Q: The target is a DUF4325 domain-containing protein from Gammaproteobacteria: MSIIINVGEEFYPRPAGRFYTDGSHSGQRFREEILVPAISQLGTNDKLIVDFSTVTMAGSSFLEESFGGLIRKRKITKEHLLNILEIITKRKIIKERVYEYINDAKPD

The starting design is a minibinder: QVAFIREQLAEFIRQNPGFTRAEYLDAVLDKLEEINPKKFGSPSSKDPALREAYRANQELIRALLAEFLQ

Modelled complex:
Amino acid sequence: MSIIINVGEEFYPRPAGRFYTDGSHSGQRFREEILVPAISQLGTNDKLIVDFSTVTMAGSSFLEESFGGLIRKRKITKEHLLNILEIITKRKIIKERVYEYINDAKPD
Amino acid sequence: QVAFIREQLAEFIRQNPGFTRAEYLDAVLDKLEEINPKKFGSPSSKDPALREAYRANQELIRALLAEFLQ
């Protein structure tokens, strides 16, 4: 079953910061507590839909640690992530940054 | 360049009271990248010097926030 994550309602309307120590709604937390569990629950041909439409801000540290960090820290391949991921947003820059960070990330 | 980053942070805080530390951090980093990514860095650049510049500015802004927000 495909999974829809409404970021503004289920996480925070202004996610920001990279690590847990930057704040309660940082990219490290979103990756570890929301994205990774959701990815592990997907079935074959399911999509992970991350909806930013209720978010008023999504900082670059948050986005890079959340999505680039899947590749750098959790060893999810770019090919797999790009195959399952769909981004919904009112702001084109959020979607552009997410895909940029995924494409540029390399495993640590 | 420290003075410039300090002024950008101070101005953003003045205009946006009540943001969290993380929100100030990202907003200023995003602004710096918009102004001149080759000078202030980028979080995912293919050039490791630009990734390191971004990280260095991230640490600087964290320190300035500790000073400003006490």
């Amino acid at each position: 079953m495909s999974i829809i994550i409404n970021v503004g309602e289920e996480f925070y309307p202004r996610p920001a910061g990279r690590f847990y120590t930057d704040g309660s709604h940082s990219g490290q937390r979103f990756r570890e507590e929301i994205l990774v569990p959701a990815i592990s629950q997907l079935g074959t041909n399911d999509k992970l839909i991350v909806d930013f439409s209720t978010v008023t801000m999504a900082g670059s540290s948050f986005l890079e640690e959340s999505f680039g960090g899947l590749i750098r820290k959790r060893k999810i391949t770019k090919e797999h992530l790009l195959n399952i991921l769909e981004i919904i947003t009112k702001r084109k820059i959020i979607k552009e940054r997410v895909y940029e960070y995924i494409n540029d990330a390399k495993p640590d | 360049q420290v003075a410039f980053i300090r002024e950008q942070l101070a101005e953003f805080i003045r205009q946006n009271p009540g943001f969290t530390r993380a929100e100030y951090l990202d907003a200023v980093l995003d602004k710096l990248e918009e102004i001149n990514p080759k000078k202030f860095g980028s979080p995912s650049s293919k050039d490791p010097a630009l990734r390191e510049a971004y990280r260095a500015n991230q640490e600087l802004i964290r320190a300035l926030l500790a000073e400003f927000l006490q």

A: All structures here are modelled, and every effect on binding is calculated rather than measured.

Q: What does E23R+L29F+Y54K do?

A: It gives a poorer predicted binder, with no reliable placement on the target. Binder Glu23 originally forms a salt bridge with target Arg14, Leu29 grazes target Ser61, and Tyr54 hydrogen-bonds to target Ser60 and Ser61. Arginine facing Arg14 may be repelled, but the substitutions cannot be separated.

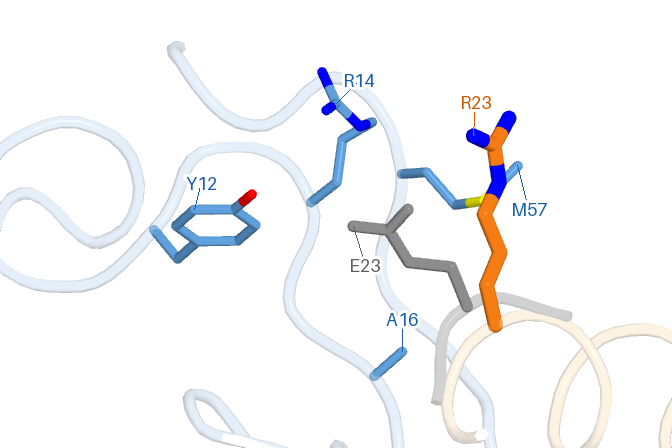
E23R near target Tyr12, Arg14, Ala16 and Met57, with the old side chain gray, the new one orange and target residues blue. Here and below, any dashes link polar atoms that lie close in one sampled model; the text goes by what most predictions agree on, which may be fewer bonds.

Q: And Y54S alone?

A: This too is a poorer predicted binder, and its position is uncertain. Serine keeps a hydroxyl but is probably too short to reach target Ser60 and Ser61 from the binder's third helix.

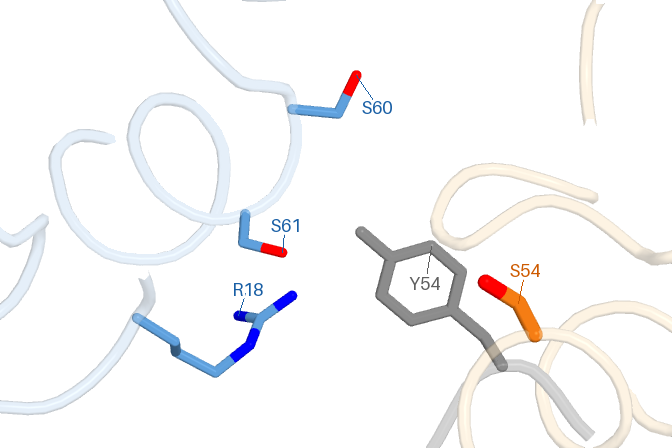
Y54S with target Arg18, Ser60 and Ser61.

Q: How does D26W+D30A+Y54W fare?

A: It is a far poorer predicted binder, with no dependable pose. Besides Tyr54, it replaces two aspartates on the binder's second helix. Asp26 hydrogen-bonds to target Ser61 and the backbone of Gly17 and Phe62, while Asp30 bonds to target Ser60 and pairs with Arg97. Tryptophan and alanine are unlikely to reproduce this polar network.

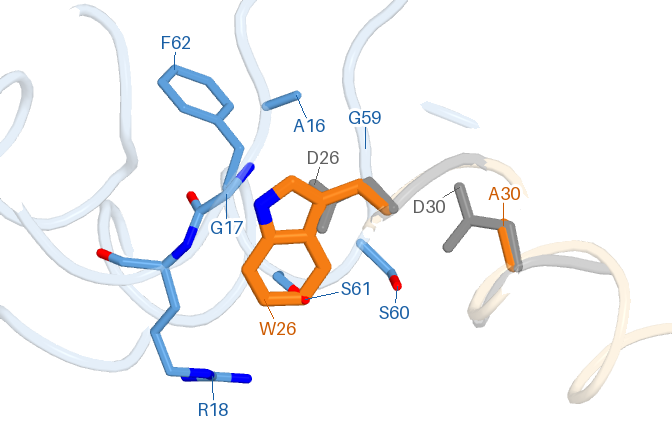
D26W and D30A, laid onto the earlier pose, near target Gly17, Ser60, Ser61 and Phe62.

Q: What about D30M+S44I+K46R?

A: The result is a poorer predicted binder that cannot be placed confidently. Methionine lacks Asp30's charge, and isoleucine lacks the hydroxyl with which binder Ser44 can bond to target Asp104. Either could matter; binder Lys46 only brushes Asp104.

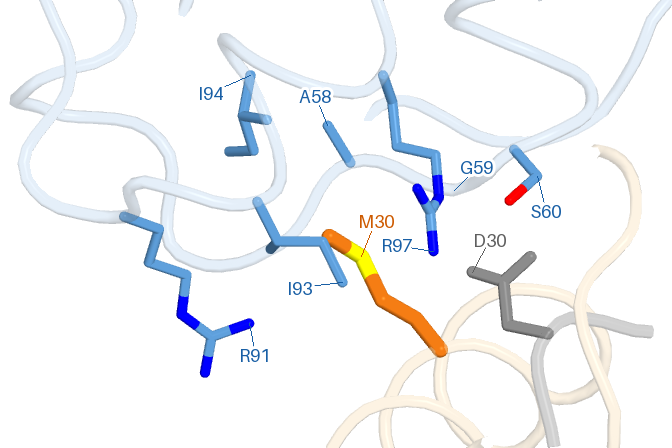
D30M near target Gly59, Ser60 and Arg97.

Q: What happens with A22N+L29E?

A: This design is a far poorer predicted binder, without a clear pose. Binder Ala22 rests against target Ala16 and Asp22, where asparagine may not fit. Glutamate also puts a charge where Leu29 skims target Ser61.

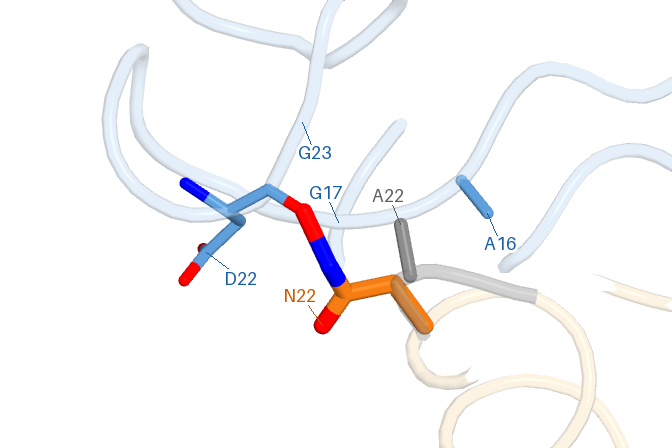
A22N with target Ala16, Gly17, Asp22 and Gly23.

Q: And A27G+P43L+E52A?

A: It is about as good a predicted binder as the start, which remains the best design so far. In the binder's loop, Pro43 lies against target Glu64 and Tyr101, whereas leucine meets Ser60 and Glu64. Position 27 still grazes target Met57, and position 52 has no steady contact. Elsewhere, gains may offset losses: binder Glu23 bonds to target Tyr12, for example, but Ser44 releases target Asp104.

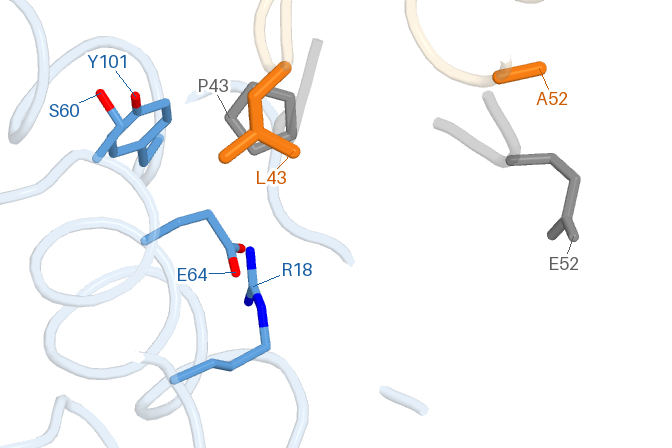
P43L and E52A, with target Ser60, Glu64 and Tyr101.

Q: What does D26S do by itself?

A: It makes a poorer predicted binder whose placement is doubtful. Serine is shorter and uncharged, so it probably cannot replace the aspartate's bonds to the target backbone and Ser61.

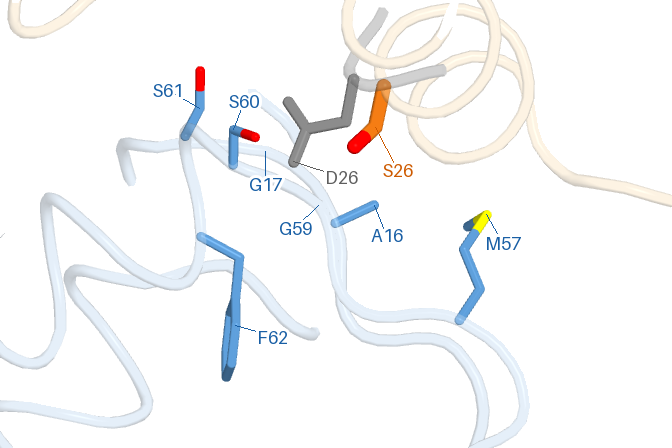
D26S among target Gly17, Ser60, Ser61 and Phe62.

Q: How about E23V+D26F+A27I?

A: A far poorer predicted binder results, with no convincing pose. Hydrophobic side chains cannot supply Glu23's salt bridge or Asp26's hydrogen bonds, and isoleucine adds bulk near target Met57.

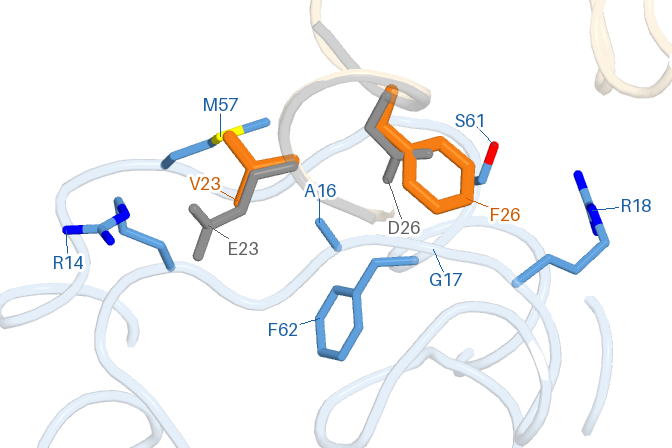
D26F and E23V, laid onto the earlier pose, near target Arg14, Gly17, Met57 and Ser61.

Q: And A22L+P43F?

A: That is a poorer predicted binder, again without a settled position. Both side chains grow, one beside target Ala16 and Asp22, the other beside target Glu64 and Tyr101. Crowding at either is plausible.

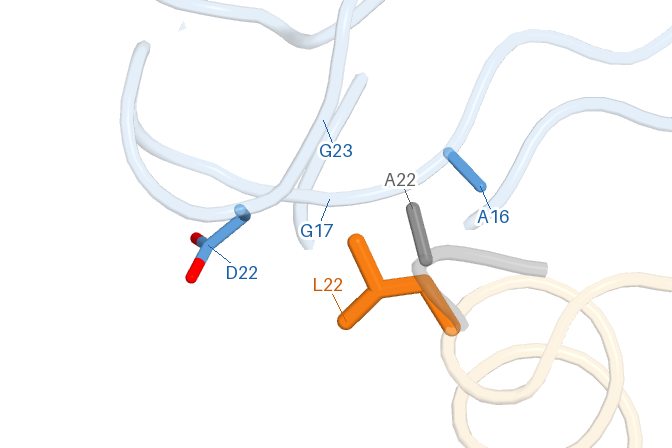
A22L with target Ala16, Gly17 and Asp22.

Q: What comes of A27G+P43L+A63K?

A: It is a better predicted binder and becomes the best design so far. Leu43 sits against target Ser60 in place of proline's partners, and binder Phe19 gains contact with target Arg14, though Ala22 and Asp26 lose some contacts. Gly27 still grazes target Met57, and position 63 has no steady partner. The contacts do not explain why this outperforms A27G+P43L+E52A.

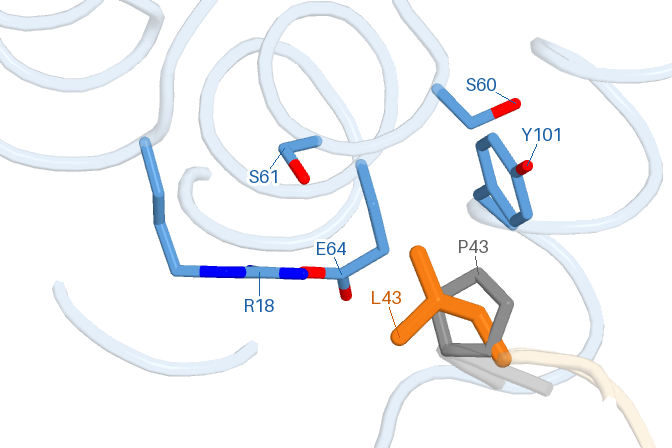
P43L with target Ser60, Glu64 and Tyr101.

Q: What does R62M do on that background?

A: It yields a far better predicted binder and is carried forward. Binder Arg62, originally salt-bridged to target Asp22, only brushes it by this stage, and methionine makes no steady contact. Meanwhile, binder Asp26 regains packing against target Ser61, and Leu43 reaches target Tyr101. The benefit may therefore be indirect.

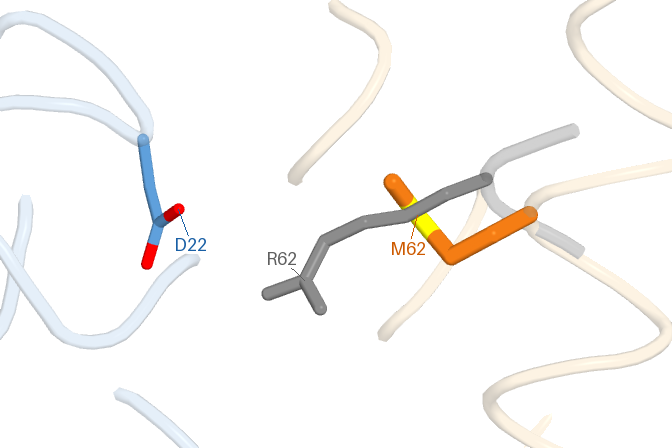
R62M with target Asp22.

Q: And F19L+D26N?

A: The pair makes a far poorer predicted binder with no trustworthy pose. Leucine removes the ring lying against target Arg14. Asparagine keeps Asp26's shape but not its charge, and may suit the target's backbone NH groups less well. Either could be responsible.

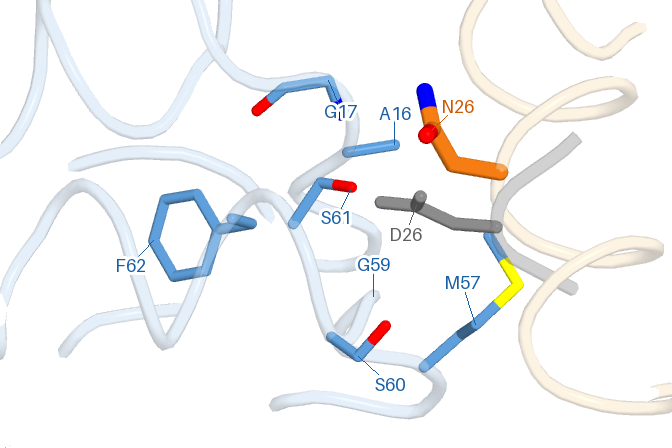
D26N among target Gly17, Gly59, Ser61 and Phe62.

Q: What about Y54R+M62R?

A: This is a better predicted binder, now the best design so far. Tyr54 has come to make only glancing contact with target Ser60 and Ser61, whereas arginine hydrogen-bonds to Ser60. The restored binder Arg62 forms a salt bridge with target Asp22. Only Y54R separates this from the A27G+P43L+A63K design, so it accounts for the gain over that one, perhaps through arginine's long reach.

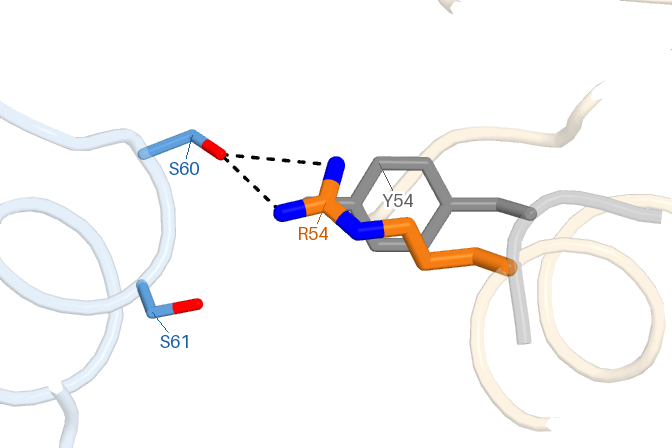
Y54R with target Ser60 and Ser61.

Q: How does F19I fare?

A: It is a far poorer predicted binder. Isoleucine loses the packing against target Arg14, and binder Glu23 loses its hydrogen bond to target Tyr12. A flat aromatic ring probably suits the arginine better than a branched side chain does.

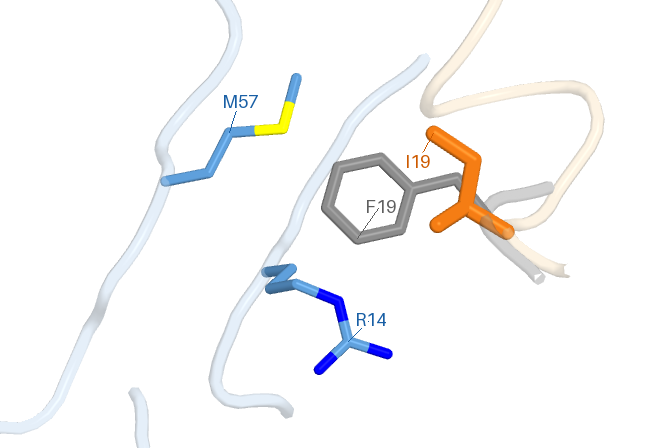
F19I with target Arg14 and Met57.

Q: And F19Y+D30N+R54A?

A: Together they give a far poorer predicted binder, of uncertain placement. Tyrosine keeps the ring by target Arg14, but asparagine cannot form Asp30's salt bridge with target Arg97, and alanine cannot make Arg54's bond to target Ser60. No single cause is isolated.

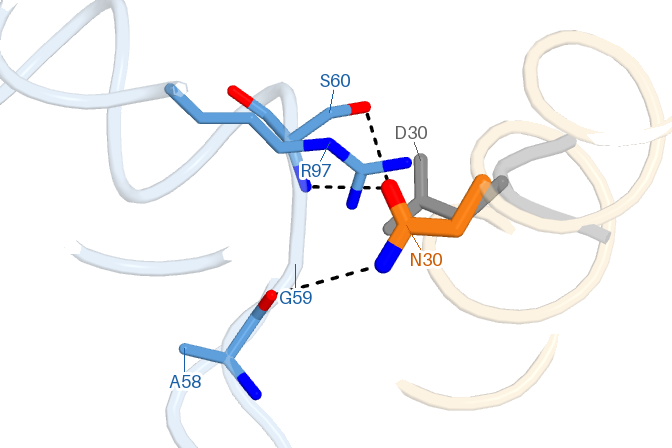
D30N with target Gly59, Ser60 and Arg97.

Q: What does L43F do?

A: It produces a poorer predicted binder. Phenylalanine keeps leucine's contacts with target Ser60 and Tyr101 and adds Ser61 and Glu64, while binder Asp26 gains bonds to the target backbone. These extra contacts do not explain the decline.

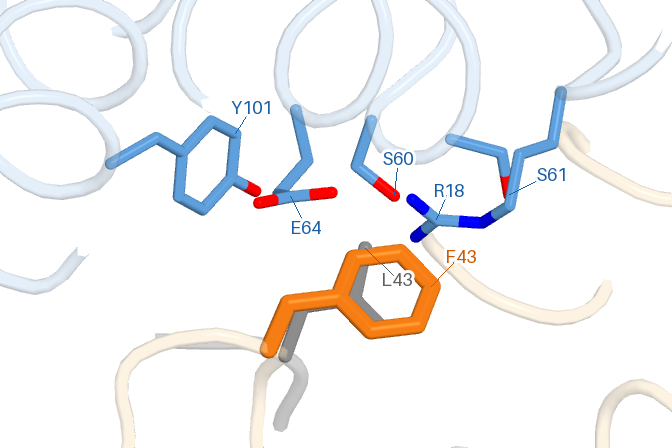
L43F with target Ser60, Ser61, Glu64 and Tyr101.

Q: How about F19Q+L43R+K46R?

A: The design is a far poorer predicted binder, and no reliable pose emerges. It gives up the ring against target Arg14 and puts a charge where Leu43 meets target Ser60 and Tyr101; either may hurt. Lys46 only skims target Asp104.

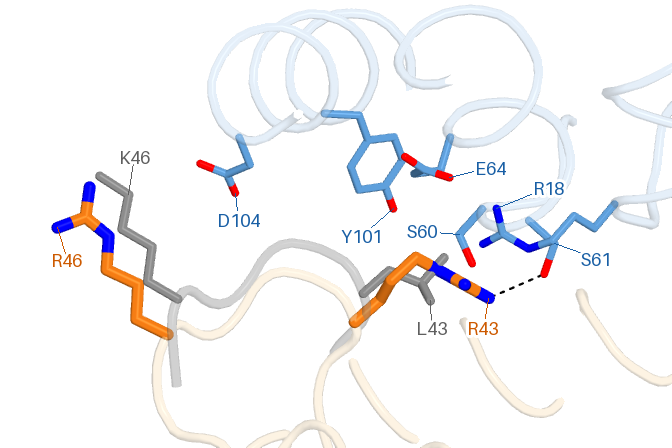
L43R and K46R near target Ser60, Glu64, Tyr101 and Asp104.

Q: And N36D+L60V?

A: It is neither a clearly better nor a clearly poorer predicted binder, and is not kept. Neither binder position contacts the target steadily, before or after.

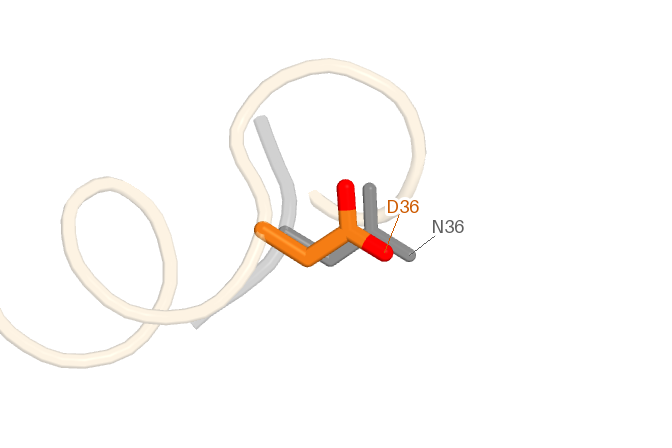
N36D, with no target residue close enough to be drawn.

Q: Which design is best overall?

A: The one carrying A27G+P43L+Y54R+A63K, a far better predicted binder than the start, with a confidently modelled interface: QVAFIREQLAEFIRQNPGFTRAEYLDGVLDKLEEINPKKFGSLSSKDPALREARRANQELIRKLLAEFLQ

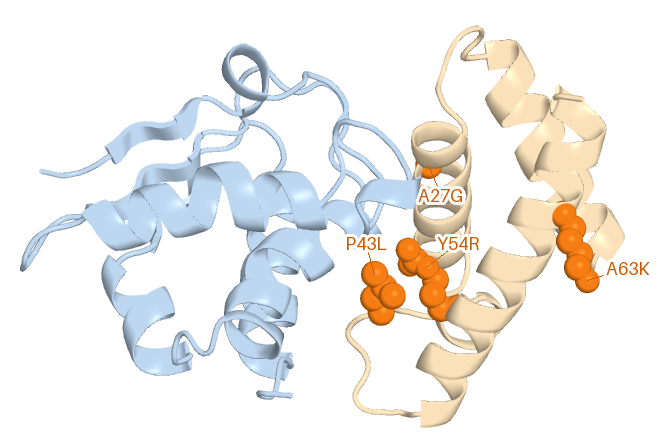
The final complex, with the target pale blue, the binder pale orange and side chains differing from the start as orange spheres.

Q: What does this target want from a binder?

A: The predictions favor an acidic face on the binder's second helix: Glu23 for target Arg14 and Tyr12, Asp26 for Ser61 and the Gly17 backbone, and Asp30 for Ser60 and Arg97. Of these, only Asp26 is changed alone, so its support is most direct.

Around that face, they favor aromatic Phe19 against target Arg14, small Ala22 against target Ala16, and a long hydrogen-bond donor, Arg54, reaching target Ser60. In the binder's loop, Leu43 packs against target Ser60 and Tyr101, and Ser44 bonds to target Glu100. Binder Arg62 pairs with target Asp22, although methionine does better there alongside Tyr54.

The predictions argue against isoleucine at binder position 19, serine at 26 or 54, and phenylalanine at 43. Less certainly, since these changes come in combinations, they disfavor enlarging Ala22 or removing the charge from Glu23 or Asp30.